# Shaping a nanobody against a bacterial nucleotidyl transferase domain

The target was a bacterial protein containing a polymerase nucleotidyl transferase domain, of which the sequence shown may be only one domain. The binding site combined a helix near its N-terminus, an exposed strand and residues near its C-terminus.

Target sequence: MAEKLLVDIERSVRELCAERGIPVESVRFFGSRVLGMAQEESDVDIVLVSPAFEGKDIFQRTGMAKGIHRALVKRFKVPFDIVFCSVSDWLHGSSPLLQEIRRVA

Starting nanobody: EVQLQASGGGLVQAGGSLRLSCAASGRTSRILISAWFRQAPGKEREFVTAILRSSGRTSYTDSVKGRFTISRDNAKNTVYLEMNSLKPEDTAVYYCATSVFYSTTDYRTPNFYDYWGQGTQVTVSS

Both chains are numbered sequentially, without an antibody numbering scheme. All structures and changes in binding were computed, and none was confirmed by measurement.

The nanobody's CDR3 loop lay along target residues V27 to F30 and reached the helix bearing target E3, L6, V7 and E10. CDR1 met target V34, L35 and the C-terminus, while R57 in CDR2 formed a salt bridge with target E3. Each step made one replacement in the binder and was compared with the parent sequence, meaning the best design up to that point.

## Packing contacts of CDR3 and CDR1

In the first step, T104->I was predicted to underperform the parent sequence. The binder's threonine had packed against target L6 and V7 and formed two hydrogen bonds to target E10, one through its backbone. Isoleucine is bulkier and has no hydroxyl, and the variant could not be placed reliably on the target. The replacement was dropped.

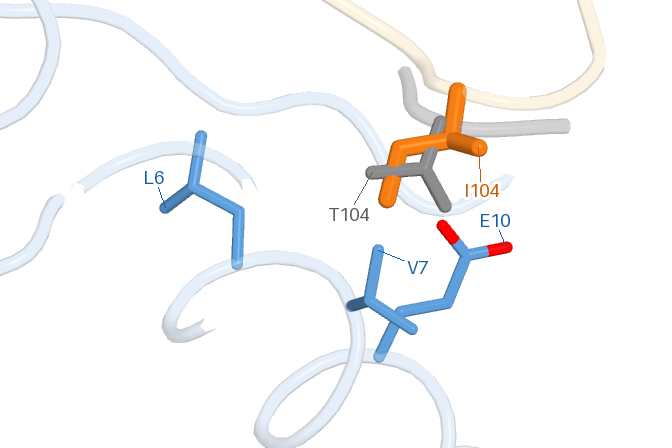
T104->I beside target L6, V7 and E10, with the old side chain in gray, the new one in orange and target residues in blue. Only one of the repeated predictions is pictured each time, with dashes for its possible hydrogen bonds; only those that persist from model to model count as bonds in the text.

With F101->V, predicted affinity decreased relative to the parent sequence. The binder's phenylalanine had sat among target R28, F30, V47, W90, I101 and R102. Valine was probably too short to fill this largely hydrophobic pocket, and no dependable binding mode emerged.

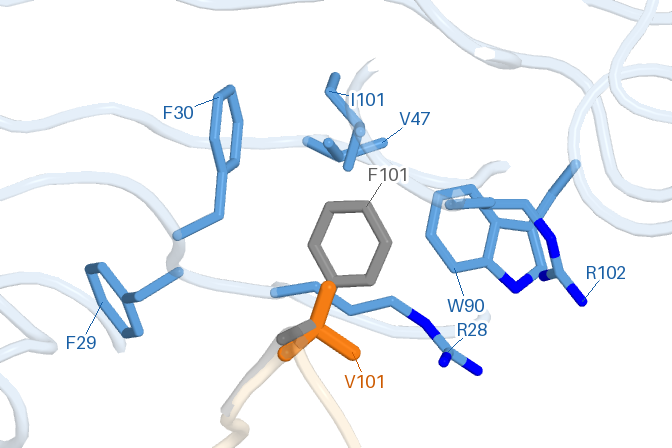
F101->V among target R28, F30, V47, W90, I101 and R102.

The L32->W variant was predicted to bind less strongly than the parent sequence. This CDR1 leucine had rested on target V34 and L35, whereas the variant's position was uncertain. A broad, rigid indole may have been too large for that small aliphatic patch.

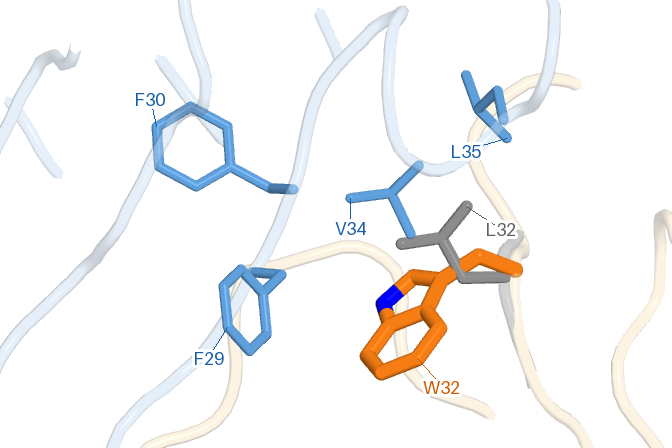
L32->W, overlaid on the earlier design's pose, near target V34 and L35.

The binder bearing F101->L was expected to stick to the target less well than the parent sequence. Leucine is longer than valine, yet it too gave no reliable complex. Together, the two variants suggested that the pocket lined by target F30 and W90 needed the size or flatness of an aromatic ring. The starting sequence remained the parent.

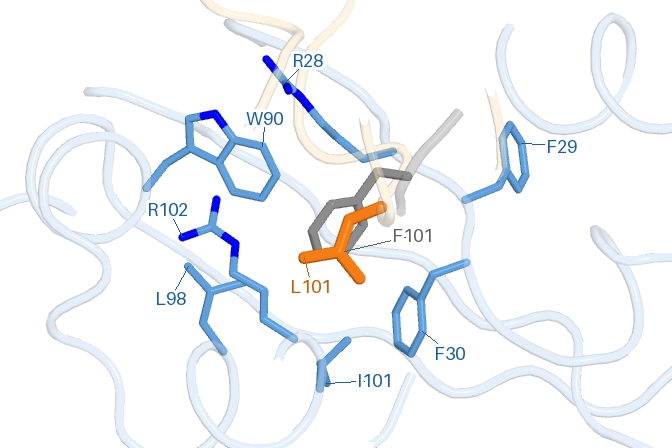
F101->L, overlaid on the earlier design's pose, near target R28, F30, W90 and I101.

## The helix face and the rim of the site

N111->R was predicted to be an affinity-enhancing change. The binder's asparagine had only grazed target R28, and the arginine only grazed target L91, so these contacts did not explain the gain. R111 was carried forward into the new parent sequence.

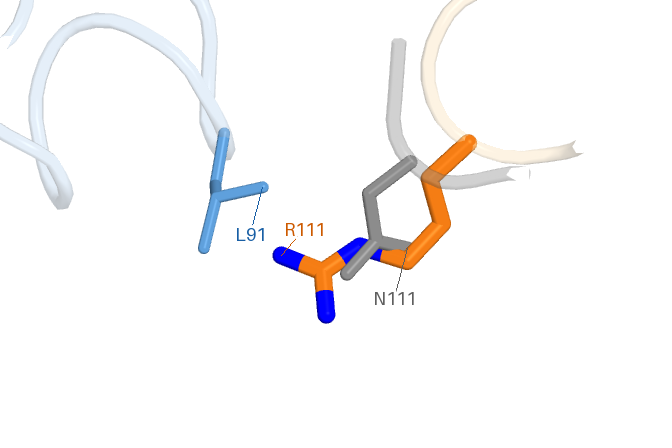
N111->R near target L91.

On this background, T104->I was predicted to underperform the parent sequence by a wide margin. The binder's threonine had packed against target A2, L6 and V7 and kept both hydrogen bonds to target E10. Isoleucine again left the complex poorly defined, suggesting that it fitted badly against the helix with either residue at binder position 111.

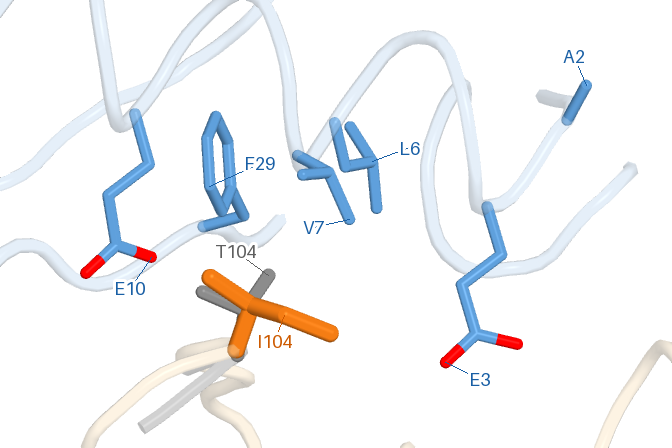
T104->I beside target A2, L6, V7 and E10.

For T105->S, predicted affinity roughly matched that of the parent sequence. Both binder residues hydrogen-bonded to target E10 and R14. The shared hydroxyl therefore appeared to matter more than threonine's methyl group. The parent kept T105.

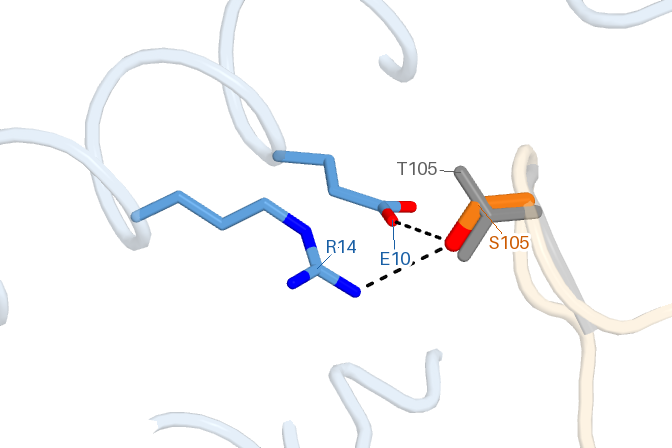
T105->S beside target E10 and R14.

The D106->Q variant was predicted to bind far less strongly than the parent sequence. The binder's aspartate had made only glancing contact with target E25 through R28, yet glutamine produced no credible complex. Such light contacts did not account for the loss, although the short, charged side chain may have helped to shape CDR3.

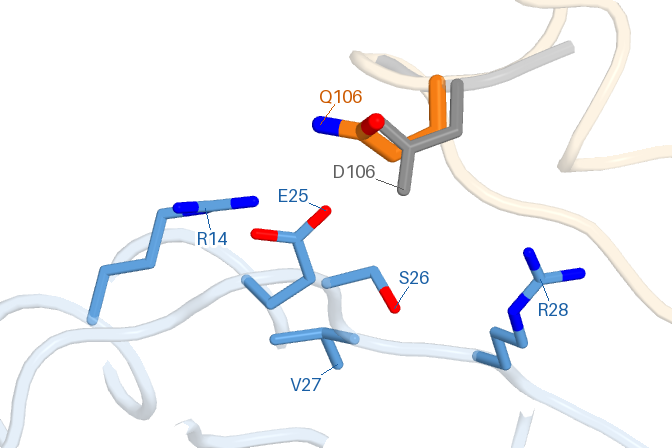
D106->Q near target R14 and E25 through R28.

The binder bearing S29->A was expected to stick about as well as the parent sequence. Either side chain at this CDR1 position merely brushed target L35, so the hydroxyl seemed to contribute little. The replacement was not adopted.

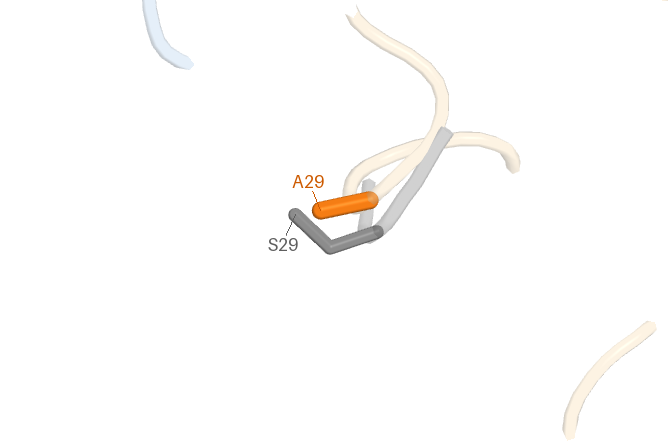
S29->A, with no target residue close enough to be drawn.

T104->P was predicted to enhance affinity. Proline gave up the threonine's hydrogen bonds to target E10 and its contact with target A2, but kept target L6 and V7 and added packing against target F29. Elsewhere, binder Y102 gained packing and a hydrogen bond with target E3, and binder D106 gained a hydrogen bond to target S26. Binder R57 lost its contact with target M1.

Since proline and isoleucine both lack a hydroxyl, losing that group could not alone explain the isoleucine results. Proline's compact ring probably fitted the hydrophobic surface better, and its restricted backbone may have held the loop in a favorable shape. P104 joined R111 in the parent sequence.

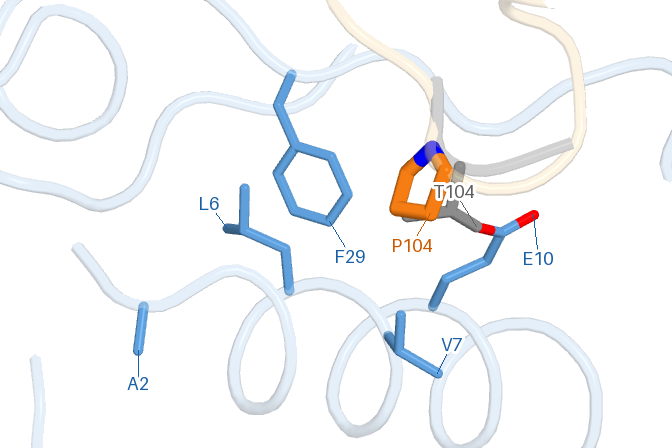
T104->P beside target L6, V7, E10 and F29.

## The central strand and the target's C-terminus

V100->N was predicted to perform about level with the parent sequence. The binder's valine had lain at the fringe of target F29, F30 and R102. Asparagine packed against target A105 and hydrogen-bonded to its backbone, and binder F101 also gained contact with that residue. The added contacts brought no clear benefit, and the parent kept V100.

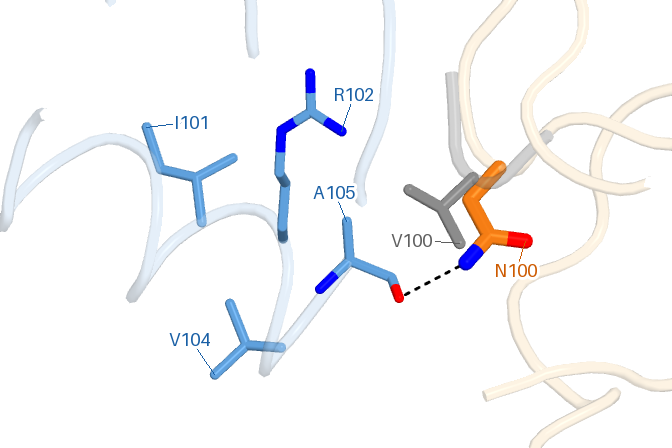
V100->N near target I101, R102, V104 and A105.

With Y102->W, predicted affinity fell sharply relative to the parent sequence. The binder's tyrosine had packed against target E3 and L6, hydrogen-bonded to E3, and formed a backbone-to-backbone hydrogen bond with target F29. Tryptophan kept the backbone bond but packed against target F29 and V34 instead. Losing the link to the helix was the likely cost.

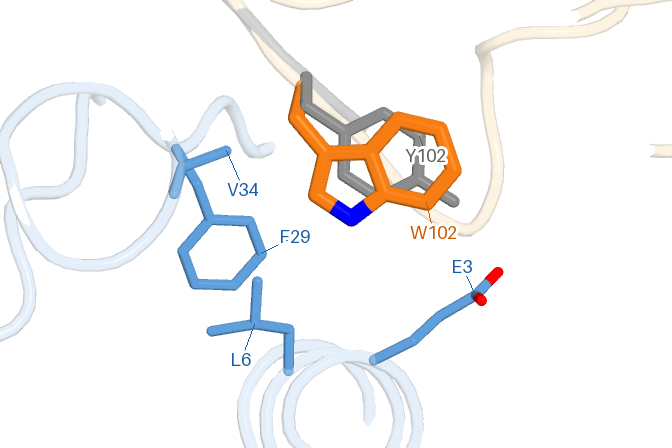
Y102->W among target E3, L6, F29 and V34.

The Y102->R variant was predicted to bind much less strongly than the parent sequence. Arginine could in principle pair with target E3, but no reliable complex was obtained. Its flexible, charged side chain was probably a poor substitute for a ring that rested on target L6 while presenting a hydroxyl to E3.

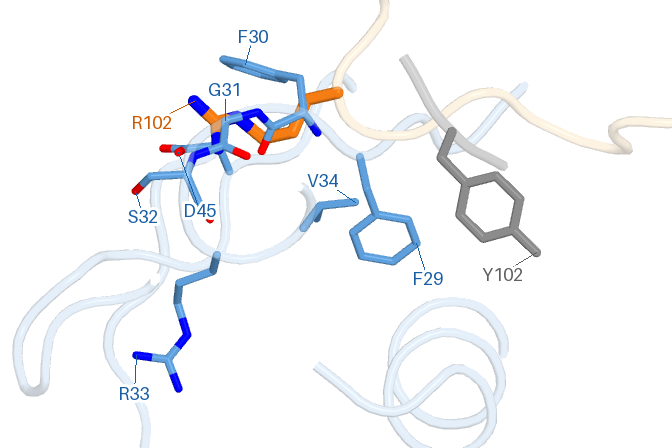
Y102->R, overlaid on the earlier design's pose, near target F29, F30, V34 and D45.

The binder bearing S103->R was expected to stick far worse than the parent sequence. The binder's serine had hydrogen-bonded to the backbone of target V27, while the variant had no well-defined placement. So close to the strand, there may have been room only for a small polar group.

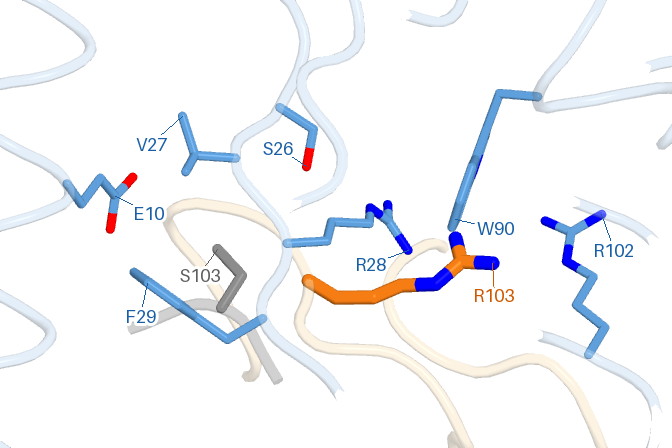
S103->R, overlaid on the earlier design's pose, near target S26, V27, R28 and F29.

R27->K was predicted to be roughly affinity-neutral. This CDR1 arginine had lain close to the like charge of target R103, and lysine made only slight contact with target R103, V104 and A105. The replacement preserved the positive charge and added no substantial interaction, which may explain the similar result. The parent kept R27.

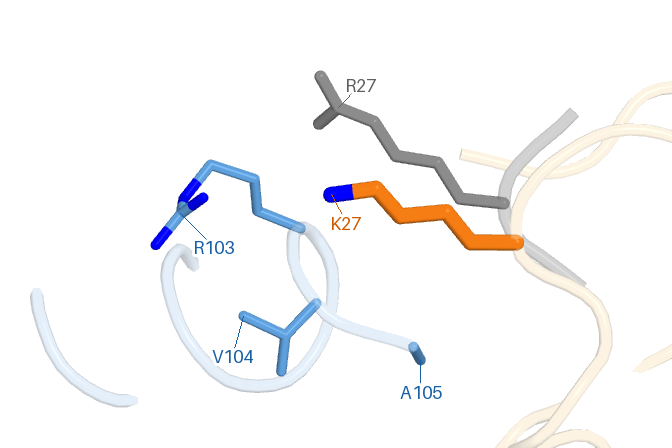
R27->K near target R103, V104 and A105.

Y102->K was predicted to fall far short of the parent sequence. Like arginine, lysine yielded no trustworthy complex in place of the tyrosine's contacts with target E3, L6 and F29. Across the three replacements, neither positive charge nor a larger ring sufficed, suggesting that tyrosine's particular shape and hydroxyl suited this position.

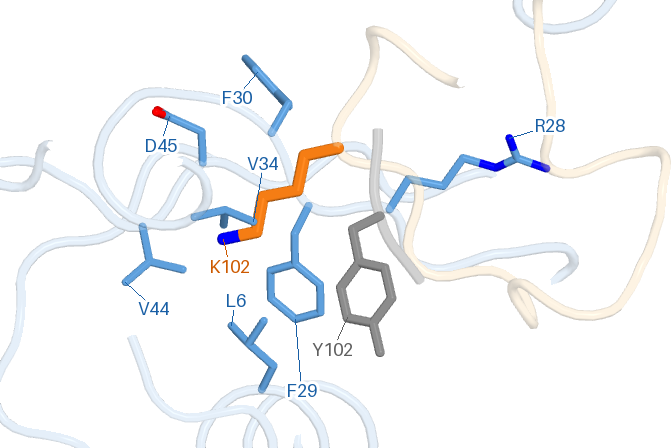
Y102->K, overlaid on the earlier design's pose, near target L6, F29, V34 and D45.

With V100->T, predicted affinity increased relative to the parent sequence. The valine's marginal contacts gave way to packing against target A105, which binder F101 now also touched. Asparagine had gained these contacts without a clear benefit, so they were not the whole explanation. Threonine may have succeeded by adding polarity while keeping valine's branched shape. T100 was carried forward.

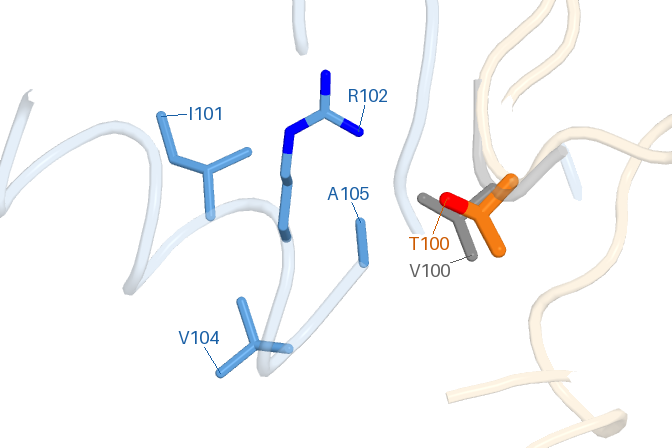
V100->T near target I101, R102, V104 and A105.

## The assembled interface

The best design combined V100->T, T104->P and N111->R. It was predicted to bind far better than the starting nanobody, and its interface was modelled with confidence. In this complex, binder R111 formed a salt bridge with target E25, a contact not seen when the replacement was introduced.

Final sequence: EVQLQASGGGLVQAGGSLRLSCAASGRTSRILISAWFRQAPGKEREFVTAILRSSGRTSYTDSVKGRFTISRDNAKNTVYLEMNSLKPEDTAVYYCATSTFYSPTDYRTPRFYDYWGQGTQVTVSS

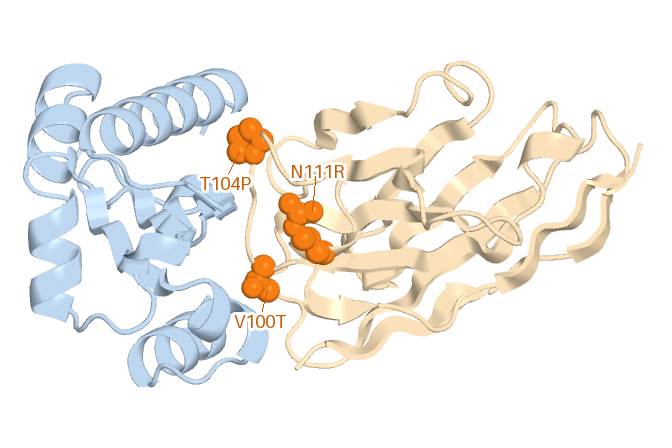
The whole final complex, with the target in pale blue, the binder in pale orange and side chains that differ from the start as orange spheres.

The predictions favored an interface carried by CDR3. Binder position 101 called for phenylalanine in the pocket around target F30 and W90, and position 102 for tyrosine linking target F29 to E3 and L6. They favored a small hydrogen-bonding serine at 103, a compact proline at 104 against target L6, V7 and F29, and a hydroxyl at 105 facing target E10.

Around that core, they favored binder T100 beside target A105, D106 beside target S26, R111 near target E25, and L32 on target V34 and L35. The salt bridges from binder R57 to target E3 and binder D114 to target R102 were present in both the starting and final models, as was binder F112 against target R28, but these were not tested. Binder positions 27 and 29 tolerated conservative replacements.

The changes to avoid, according to the predictions, were smaller aliphatic side chains at binder position 101, tryptophan or a positive charge at 102, and added bulk such as tryptophan at 32, arginine at 103, isoleucine at 104 or glutamine at 106.